The target is the RnfC Barrel sandwich hybrid domain-containing protein from unclassified Alphaproteobacteria.

Target sequence: MPDKPNWLKCLLPAVGDTLKWNEPLWAEPSKPRGKPDKIGEQQVIAKVLSIHEIIELEVINVEKISPAPAPVKVKIGDIIRRKKPSIALGNPHKLVN

Starting minibinder sequence: SQQAAEQLIRQIEQALQNGNMSNRQLWNYIEMIQQNYFSPGSHPQAAGVSPETKQRLEKLEDRLLKEMRKRKEKQAADEDEDENQ

The two are predicted to dock like this:
């Protein structure tokens, strides 16, 4: 009975969870007060380090999902901070064995 | 309980119909659904809730997430700005 890594939908993560979720990528505005354009999405896989009002995570992987030629905004090893709703909007899943 | 879950569903449905919820309120309802009905370790309010009602709660959660996404996209388009008043 081989155990395959599975991803489980997870709107409320816990410390130690490995999460994957999607985030939009925005172009820099052409004007200082202009509306930014969504130019793609990135999928972030990260480990939850702490949870308060802000979730702190260590990035394990990042992949561009959209075909748009946008640079990804995070890199492996970054410590990032995200609001709970921002992650929830990205269809988050946690790794389970 | 089943009656409490049905009351919560009606409350959220009415609030969505009214359209006056902030993103914080939308998230608070999502958190409430998750904590009361879908968190590990049985919550007392989950006792006796039918699978059909849990499905209604899941669909309602998806509606709340959709509304938050729609408002976030609208907020980015309609940002309150002081340019050239």
């Amino acid at each position: 009975m081989p155990d395959k890594p599975n991803w489980l939908k997870c709107l409320l993560p816990a410390v130690g969870d490995t999460l994957k979720w999607n985030e939009p990528l925005w172009a820099e505005p052409s004007k200082p007060r202009g509306k930014p354009d969504k130019i793609g999405e990135q999928q972030v896989i990260a480990k939850v380090l702490s949870i308060h009002e802000i979730i702190e995570l260590e990035v394990i992987n990042v992949e561009k999902i959209s075909p748009a030629p946008a640079p990804v905004k995070v890199k492996i090893g970054d410590i990032i901070r995200r609001k709970k709703p921002s992650i929830a909007l990205g269809n988050p899943h946690k790794l389970v064995n | 309980s089943q009656q409490a879950a049905e009351q919560l569903i009606r409350q959220i449905e009415q609030a969505l119909q009214n359209g006056n919820m902030s993103n914080r309120q939308l998230w608070n309802y999502i958190e409430m659904i998750q904590q009361n009905y879908f968190s590990p370790g049985s919550h007392p309010q989950a006792a006796g809730v039918s699978p059909e009602t849990k499905q209604r709660l899941e669909k309602l959660e998806d509606r709340l997430l959709k509304e938050m996404r729609k408002r976030k996209e609208k907020q980015a388009a309609d940002e309150d700005e002081d340019e050239n008043q």

Every structure and change in binding described here comes from a computer prediction, not a measurement.

Problem: The starting binder is the template, the best design so far, against which variants are compared. Its E61, in helix 3, rests against target L11. What does the swap E61S do?

Solution: Predicted binding is essentially unchanged, so the template stays. The shorter serine only grazes L11, suggesting that this contact contributes little.

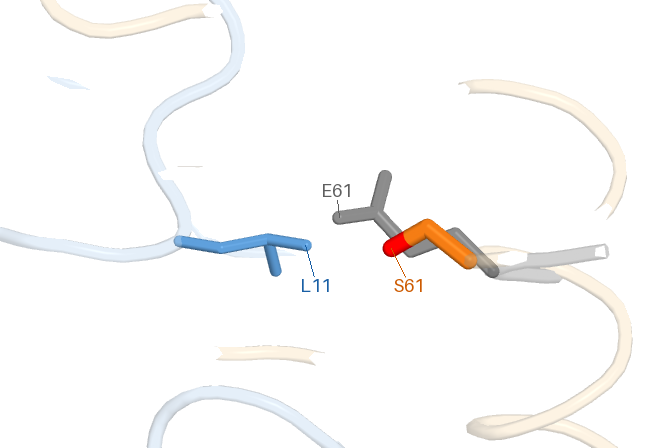
E61S beside target L11, with the old side chain in gray, the new one in orange and target residues in blue. Dashes in these pictures mark polar contacts in a single prediction; the text goes by what most predictions agree on, which may be fewer bonds.

Problem: Binder M68, also in helix 3, lies against target P85. How does M68T fare?

Solution: It is a poorer predicted binder and is set aside. No reliable bound arrangement emerges. Threonine is short, polar and branched near the backbone, so it probably cannot reach the proline ring as flexible methionine does.

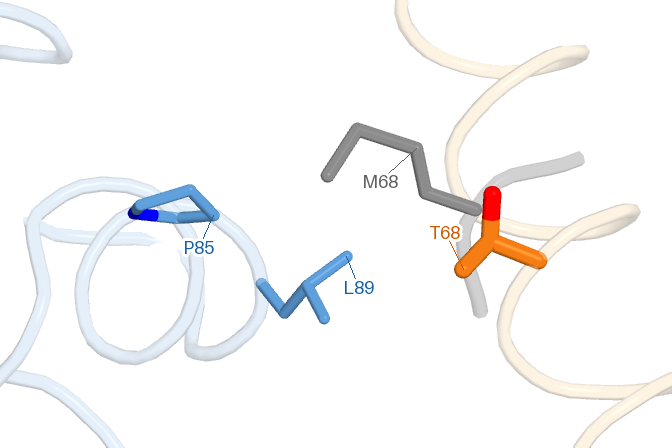
M68T with target P85 and L89.

Problem: In the same helix, binder L65 nestles against target L11 and A88. What follows from L65N?

Solution: The swap is predicted to weaken binding greatly and is dropped. The model cannot place this variant with confidence. Asparagine is close to leucine in size, but its amide would probably be left without hydrogen-bond partners between these nonpolar side chains.

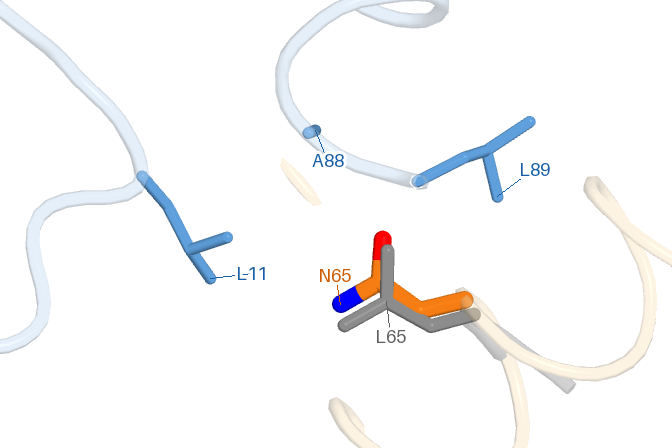
L65N with target L11, A88 and L89.

Problem: E61P puts proline in place of the binder glutamate that meets target L11. How does binding respond?

Solution: The prediction hardly moves, and E61 stays. Proline just brushes L11. It often disturbs helices, yet the model shows no clear cost here.

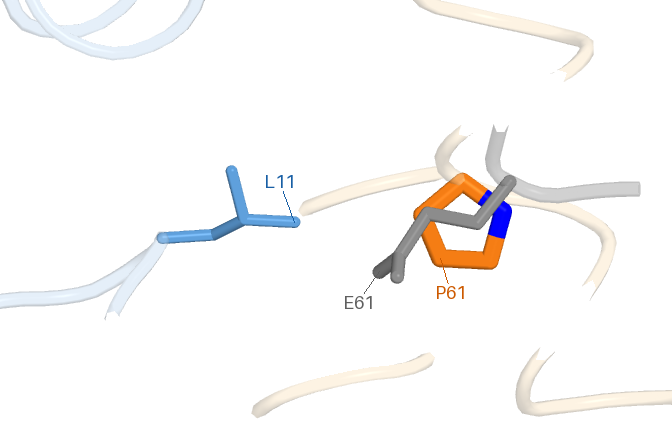
E61P beside target L11.

Problem: Binder E81, in the tail after helix 3, has no lasting contact with the target. What is the effect of E81Y?

Solution: Predicted binding stays level, and the swap is not kept. The binder shifts on the target, but the tyrosine finds no steady partner either.

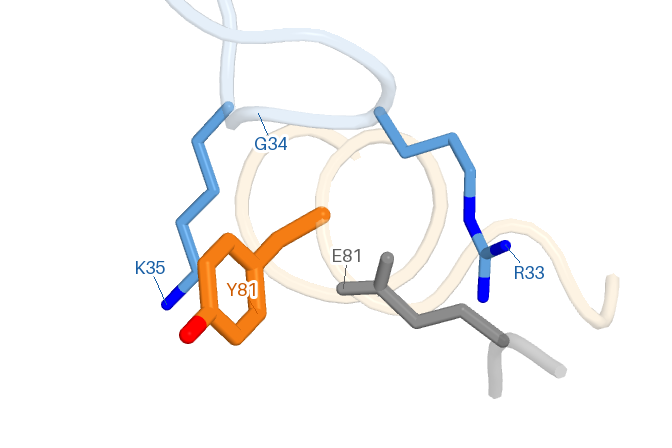
E81Y with target R33, G34 and K35.

Problem: Binder Q35 in helix 2 grazes target L12, E61 meets target L11, L65 meets target L11 and A88, and E81 is free. What happens with Q35T/E61M/L65N/E81Y?

Solution: This is a far poorer predicted binder and is discarded. Its placement is uncertain. L65N alone caused a similar loss and could account for this one; the other swaps evidently do not make up for it.

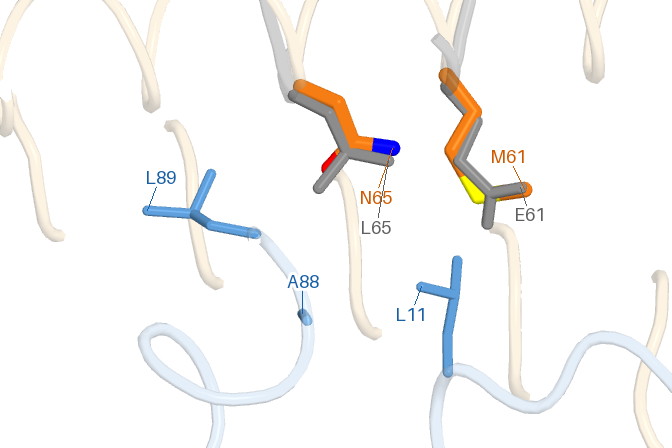
L65N and E61M with target L11, A88 and L89.

Problem: From helix 2, binder Q34 presses on target L11 and L12. What does Q34K do?

Solution: Predicted binding weakens sharply, so Q34 stays. No dependable complex is found. Lysine may bring an unwelcome positive charge to these leucines and the nearby target K9.

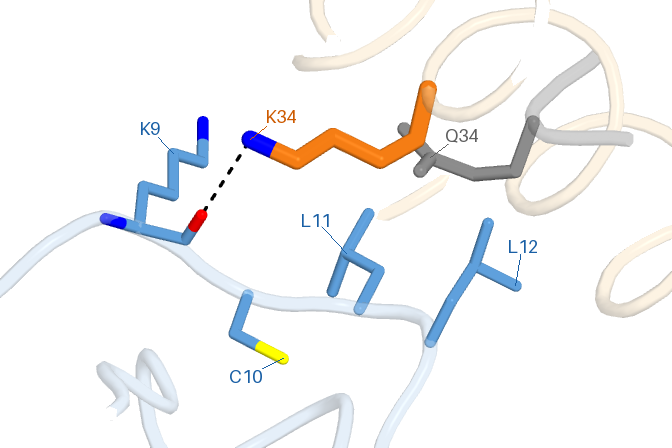
Q34K with target K9, C10, L11 and L12.

Problem: Next door, binder Q35 makes only glancing contact with target L12. How does Q35R compare?

Solution: It is about as good a predicted binder as the template, which stays. Although the binder repositions, arginine likewise only skims L12. This position probably lies far enough toward the rim to accept a charge.

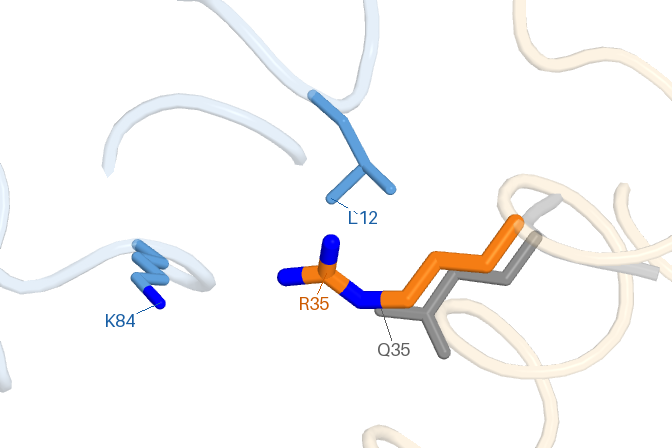
Q35R with target L12 and K84.

Problem: Binder A76, just past helix 3, lightly touches target K35. What comes of A76G?

Solution: The swap is predicted to strengthen binding, and this variant becomes the template. The binder shifts, and G76 brushes target W26 and K35. Binder A77 now rests on W26, while binder N84 meets target I80 and hydrogen-bonds to target R82. Glycine allows backbone angles that alanine disfavors, which may help the tail settle on the target.

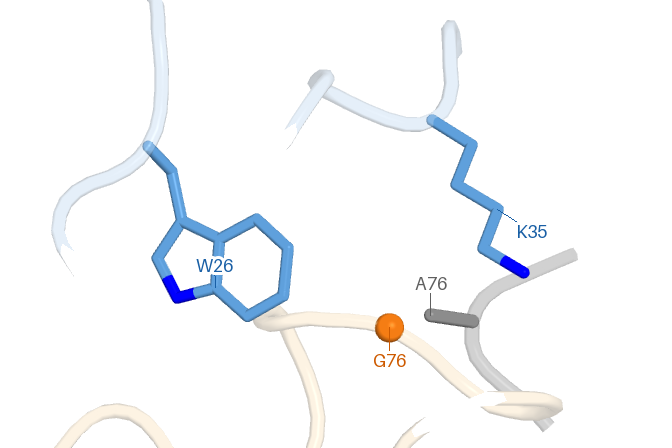
A76G with target W26 and K35.

Problem: Binder K72, late in helix 3, lies against target L89. What does K72R change?

Solution: The variant is a much better predicted binder and takes over as the template. Arginine keeps L89 and also reaches target P24. Binder M68 and R69 pick up packing against L89, although binder N84 loses its hydrogen bond to target R82. Arginine's longer reach and flat guanidinium group probably let it span leucine and proline together.

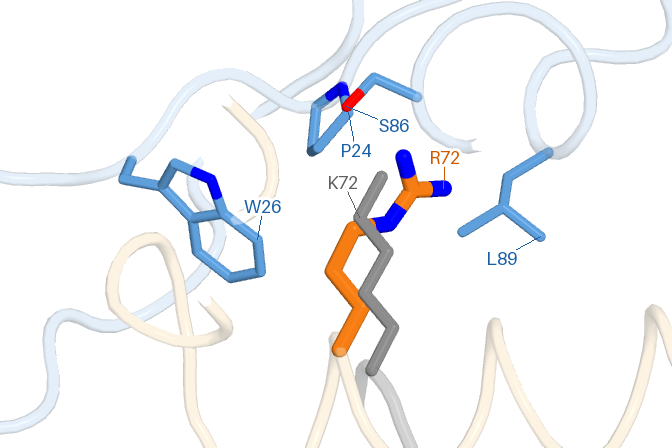
K72R with target P24, W26, S86 and L89.

Problem: Binder W27 in helix 2 contacts target L12, K84, P85 and A88, and binder M68 contacts target P85 and L89. The binder's terminal N84 and Q85 have no steady partners. How does W27N/M68V/N84Y/Q85F fare?

Solution: These swaps are predicted to weaken binding severely and are dropped. The model settles on no convincing placement. Losing the broad tryptophan ring and shortening residue 68 are plausible causes, but their effects cannot be separated from those of the tail swaps.

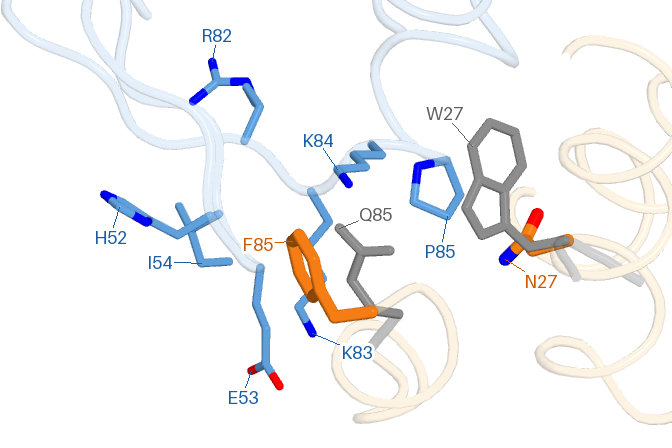
W27N and Q85F with target H52, E53, I54, R82, K83, K84 and P85.

Problem: Binder E61 still rests on target L11. What happens when E61K reverses its charge?

Solution: Predicted binding is much the same, and the template stands. Lysine scarcely reaches L11, while binder L65 and R69 lose their packing on target A88 and L89, respectively. As with serine and proline, the position appears tolerant.

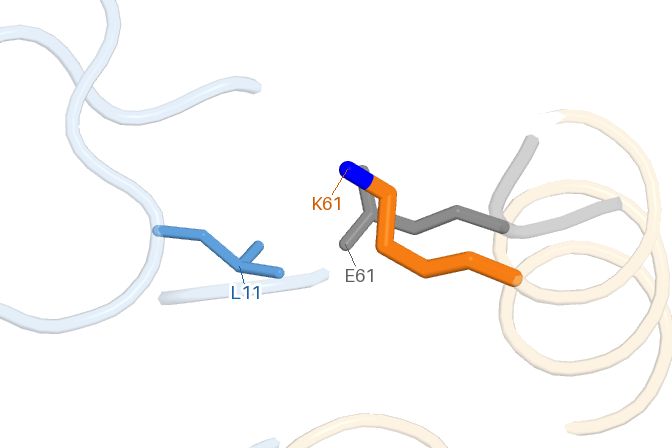
E61K beside target L11.

Problem: Near the end of helix 3, binder K74 brushes target K35. What is the result of K74A?

Solution: There is no appreciable change in predicted binding, so K74 stays. A74 hydrogen-bonds through its backbone to K35, but an added contact need not bring a net gain.

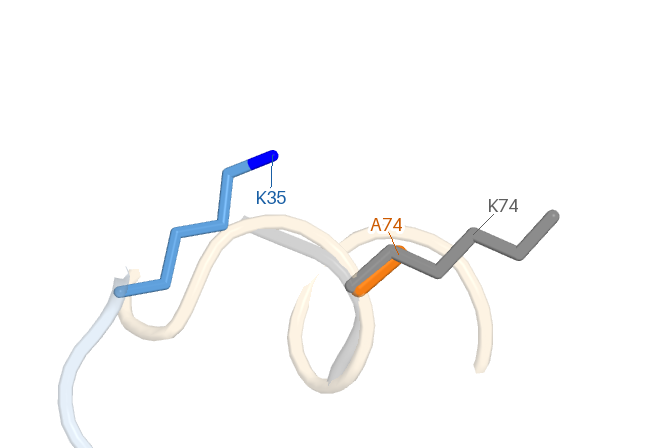
K74A beside target K35.

Problem: Binder Q34 presses on target L11 and L12, binder A77 skims target W26 and P36, and binder E79 and E81 hold no steady contacts. What does Q34E/A77G/E79L/E81D do?

Solution: The combination is predicted to strengthen binding, and all its swaps enter the template. E34 keeps both leucines, G77 grazes W26, and D81 remains free. The L79 backbone hydrogen-bonds to target K83, and binder D78 gains a hydrogen bond to target S86. A more pliable tail may allow these bonds, and glutamate may suit the nearby target K9, but no single swap can be credited.

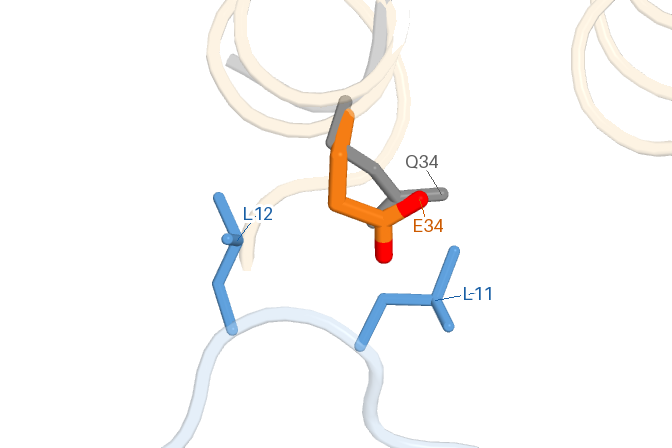
Q34E with target L11 and L12.

Problem: Binder P40, in the loop after helix 2, makes no persistent target contact. How does P40D compare?

Solution: Predicted binding holds steady, and the swap is not adopted. Aspartate finds no regular partner either, so its charge probably has little to act on.

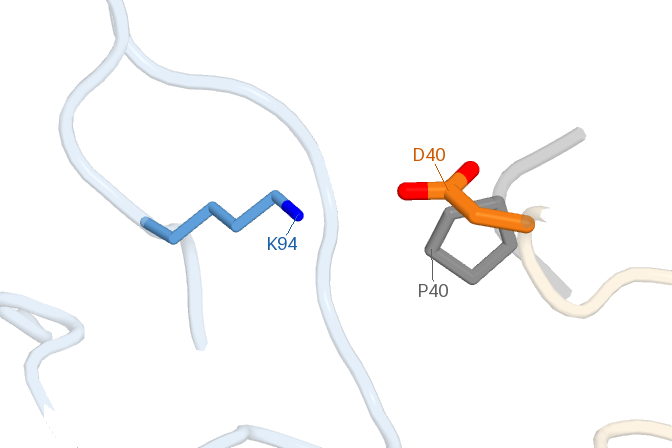
P40D with target K94.

Problem: Binder R72 spans target P24 and L89. What follows from R72M?

Solution: Methionine makes a much poorer predicted binder, so arginine stays. M72 keeps L89 but misses P24, and binder R69 no longer packs against L89. Lysine also missed P24, which suggests that arginine's reach and flat tip matter more than positive charge or nonpolar character alone.

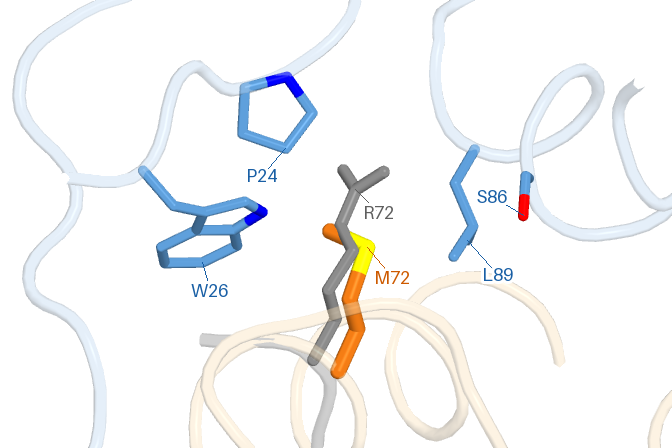
R72M with target P24, W26, S86 and L89.

Problem: Binder E34 contacts target L11 and L12, E61 contacts target L11, M68 contacts target L89, and Q75 brushes target K35 and P36. What is the effect of E34I/E61F/M68I/Q75G?

Solution: A large loss of binding is predicted, and the variant is rejected. It has no trustworthy docked position. Isoleucine at 68 is branched near the backbone, like the earlier threonine and valine, and may fit poorly, though any of these swaps could contribute.

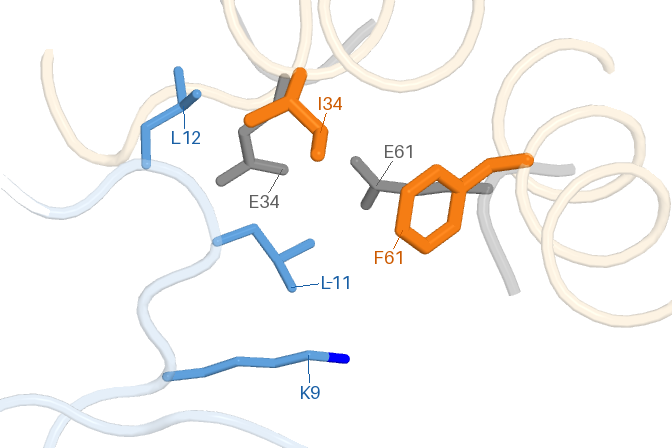
E34I and E61F with target K9, L11 and L12.

Problem: Binder E61 meets target L11, and binder R69 lies on target L89 and hydrogen-bonds to its backbone. Binder G76 skims target W26, K35 and P36, and the binder's L79 backbone bonds to target K83. How does E61Q/R69D/G76Y/L79E fare?

Solution: It is predicted to weaken binding substantially and is not kept. The binder moves: Q61 and D69 only graze their leucines, and E79 has no steady contact. Y76 settles against K35 and P36, but binder L65 loses target L11 and binder D78 loses target S86. Aspartate cannot donate arginine's hydrogen bond, and tyrosine may restrict the tail, but the blame cannot be apportioned.

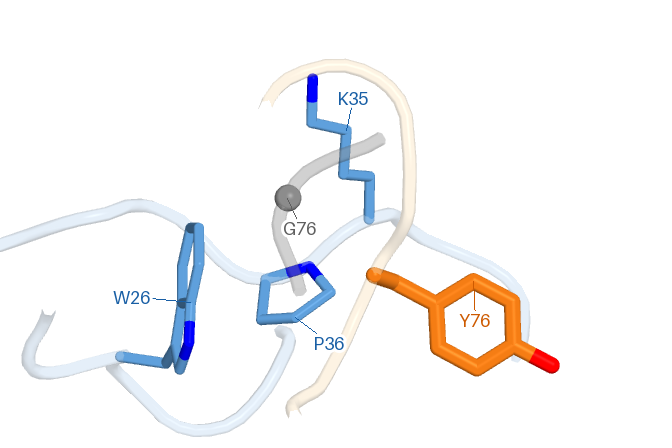
G76Y with target W26, K35 and P36.

Problem: Binder G77 lightly touches target W26. What does G77M do?

Solution: This is a poorer predicted binder, so glycine stays. Methionine still only brushes W26, and the hydrogen bonds from binder D78 to target S86 and binder L79 to target K83 disappear. Those bonds were also absent with alanine here, so they may depend on glycine's backbone freedom.

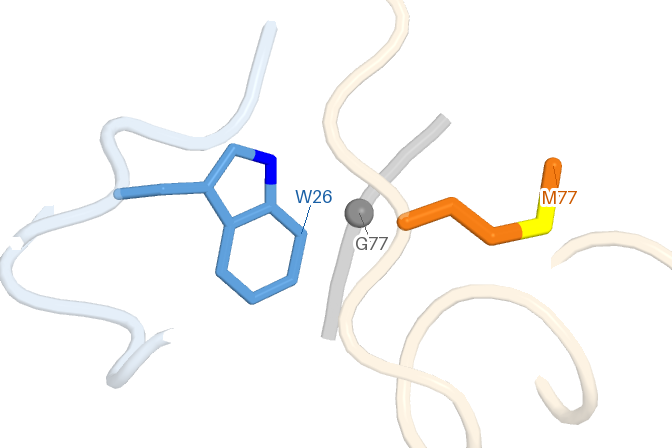
G77M beside target W26.

The best design overall carries Q34E/K72R/A76G/A77G/E79L/E81D. It is a far better predicted binder than the starting design, and its interface is modelled with confidence.

Final sequence: SQQAAEQLIRQIEQALQNGNMSNRQLWNYIEMIEQNYFSPGSHPQAAGVSPETKQRLEKLEDRLLKEMRKRREKQGGDLDDDENQ

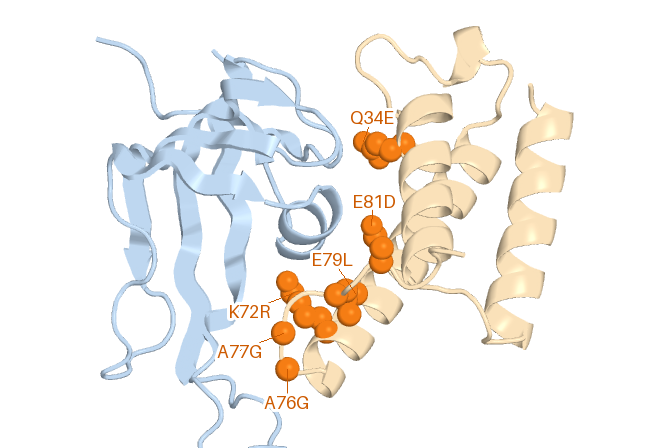
The whole final complex, with the target in pale blue, the binder in pale orange and side chains that differ from the start as orange spheres.

The predictions favor a binder that covers the target's nonpolar L11, L12, P85, A88 and L89. On the binder, that means leucine at 65 and methionine at 68, probably with a large aromatic ring at 27, although W27 was never changed alone. Arginine is strongly favored at 72, where it spans target P24 and L89. Binder position 34 accepts glutamine or glutamate against the target's leucine pair.

Polar contacts surround this core in the final model. Binder R69 hydrogen-bonds to the backbone of target L89, and binder E31 and E73 form salt bridges with target K84 and K38, respectively, though none was tested in isolation. Glycines at binder positions 76 and 77 are favored, probably because they let binder D78 and the L79 backbone reach target S86 and K83.

On the binder, the predictions argue against lysine at 34, asparagine at 65, threonine and perhaps other beta-branched residues at 68, and methionine at 72 or 77. The single swaps tried at 35, 40, 61, 74 and 81 leave predicted binding about where it was.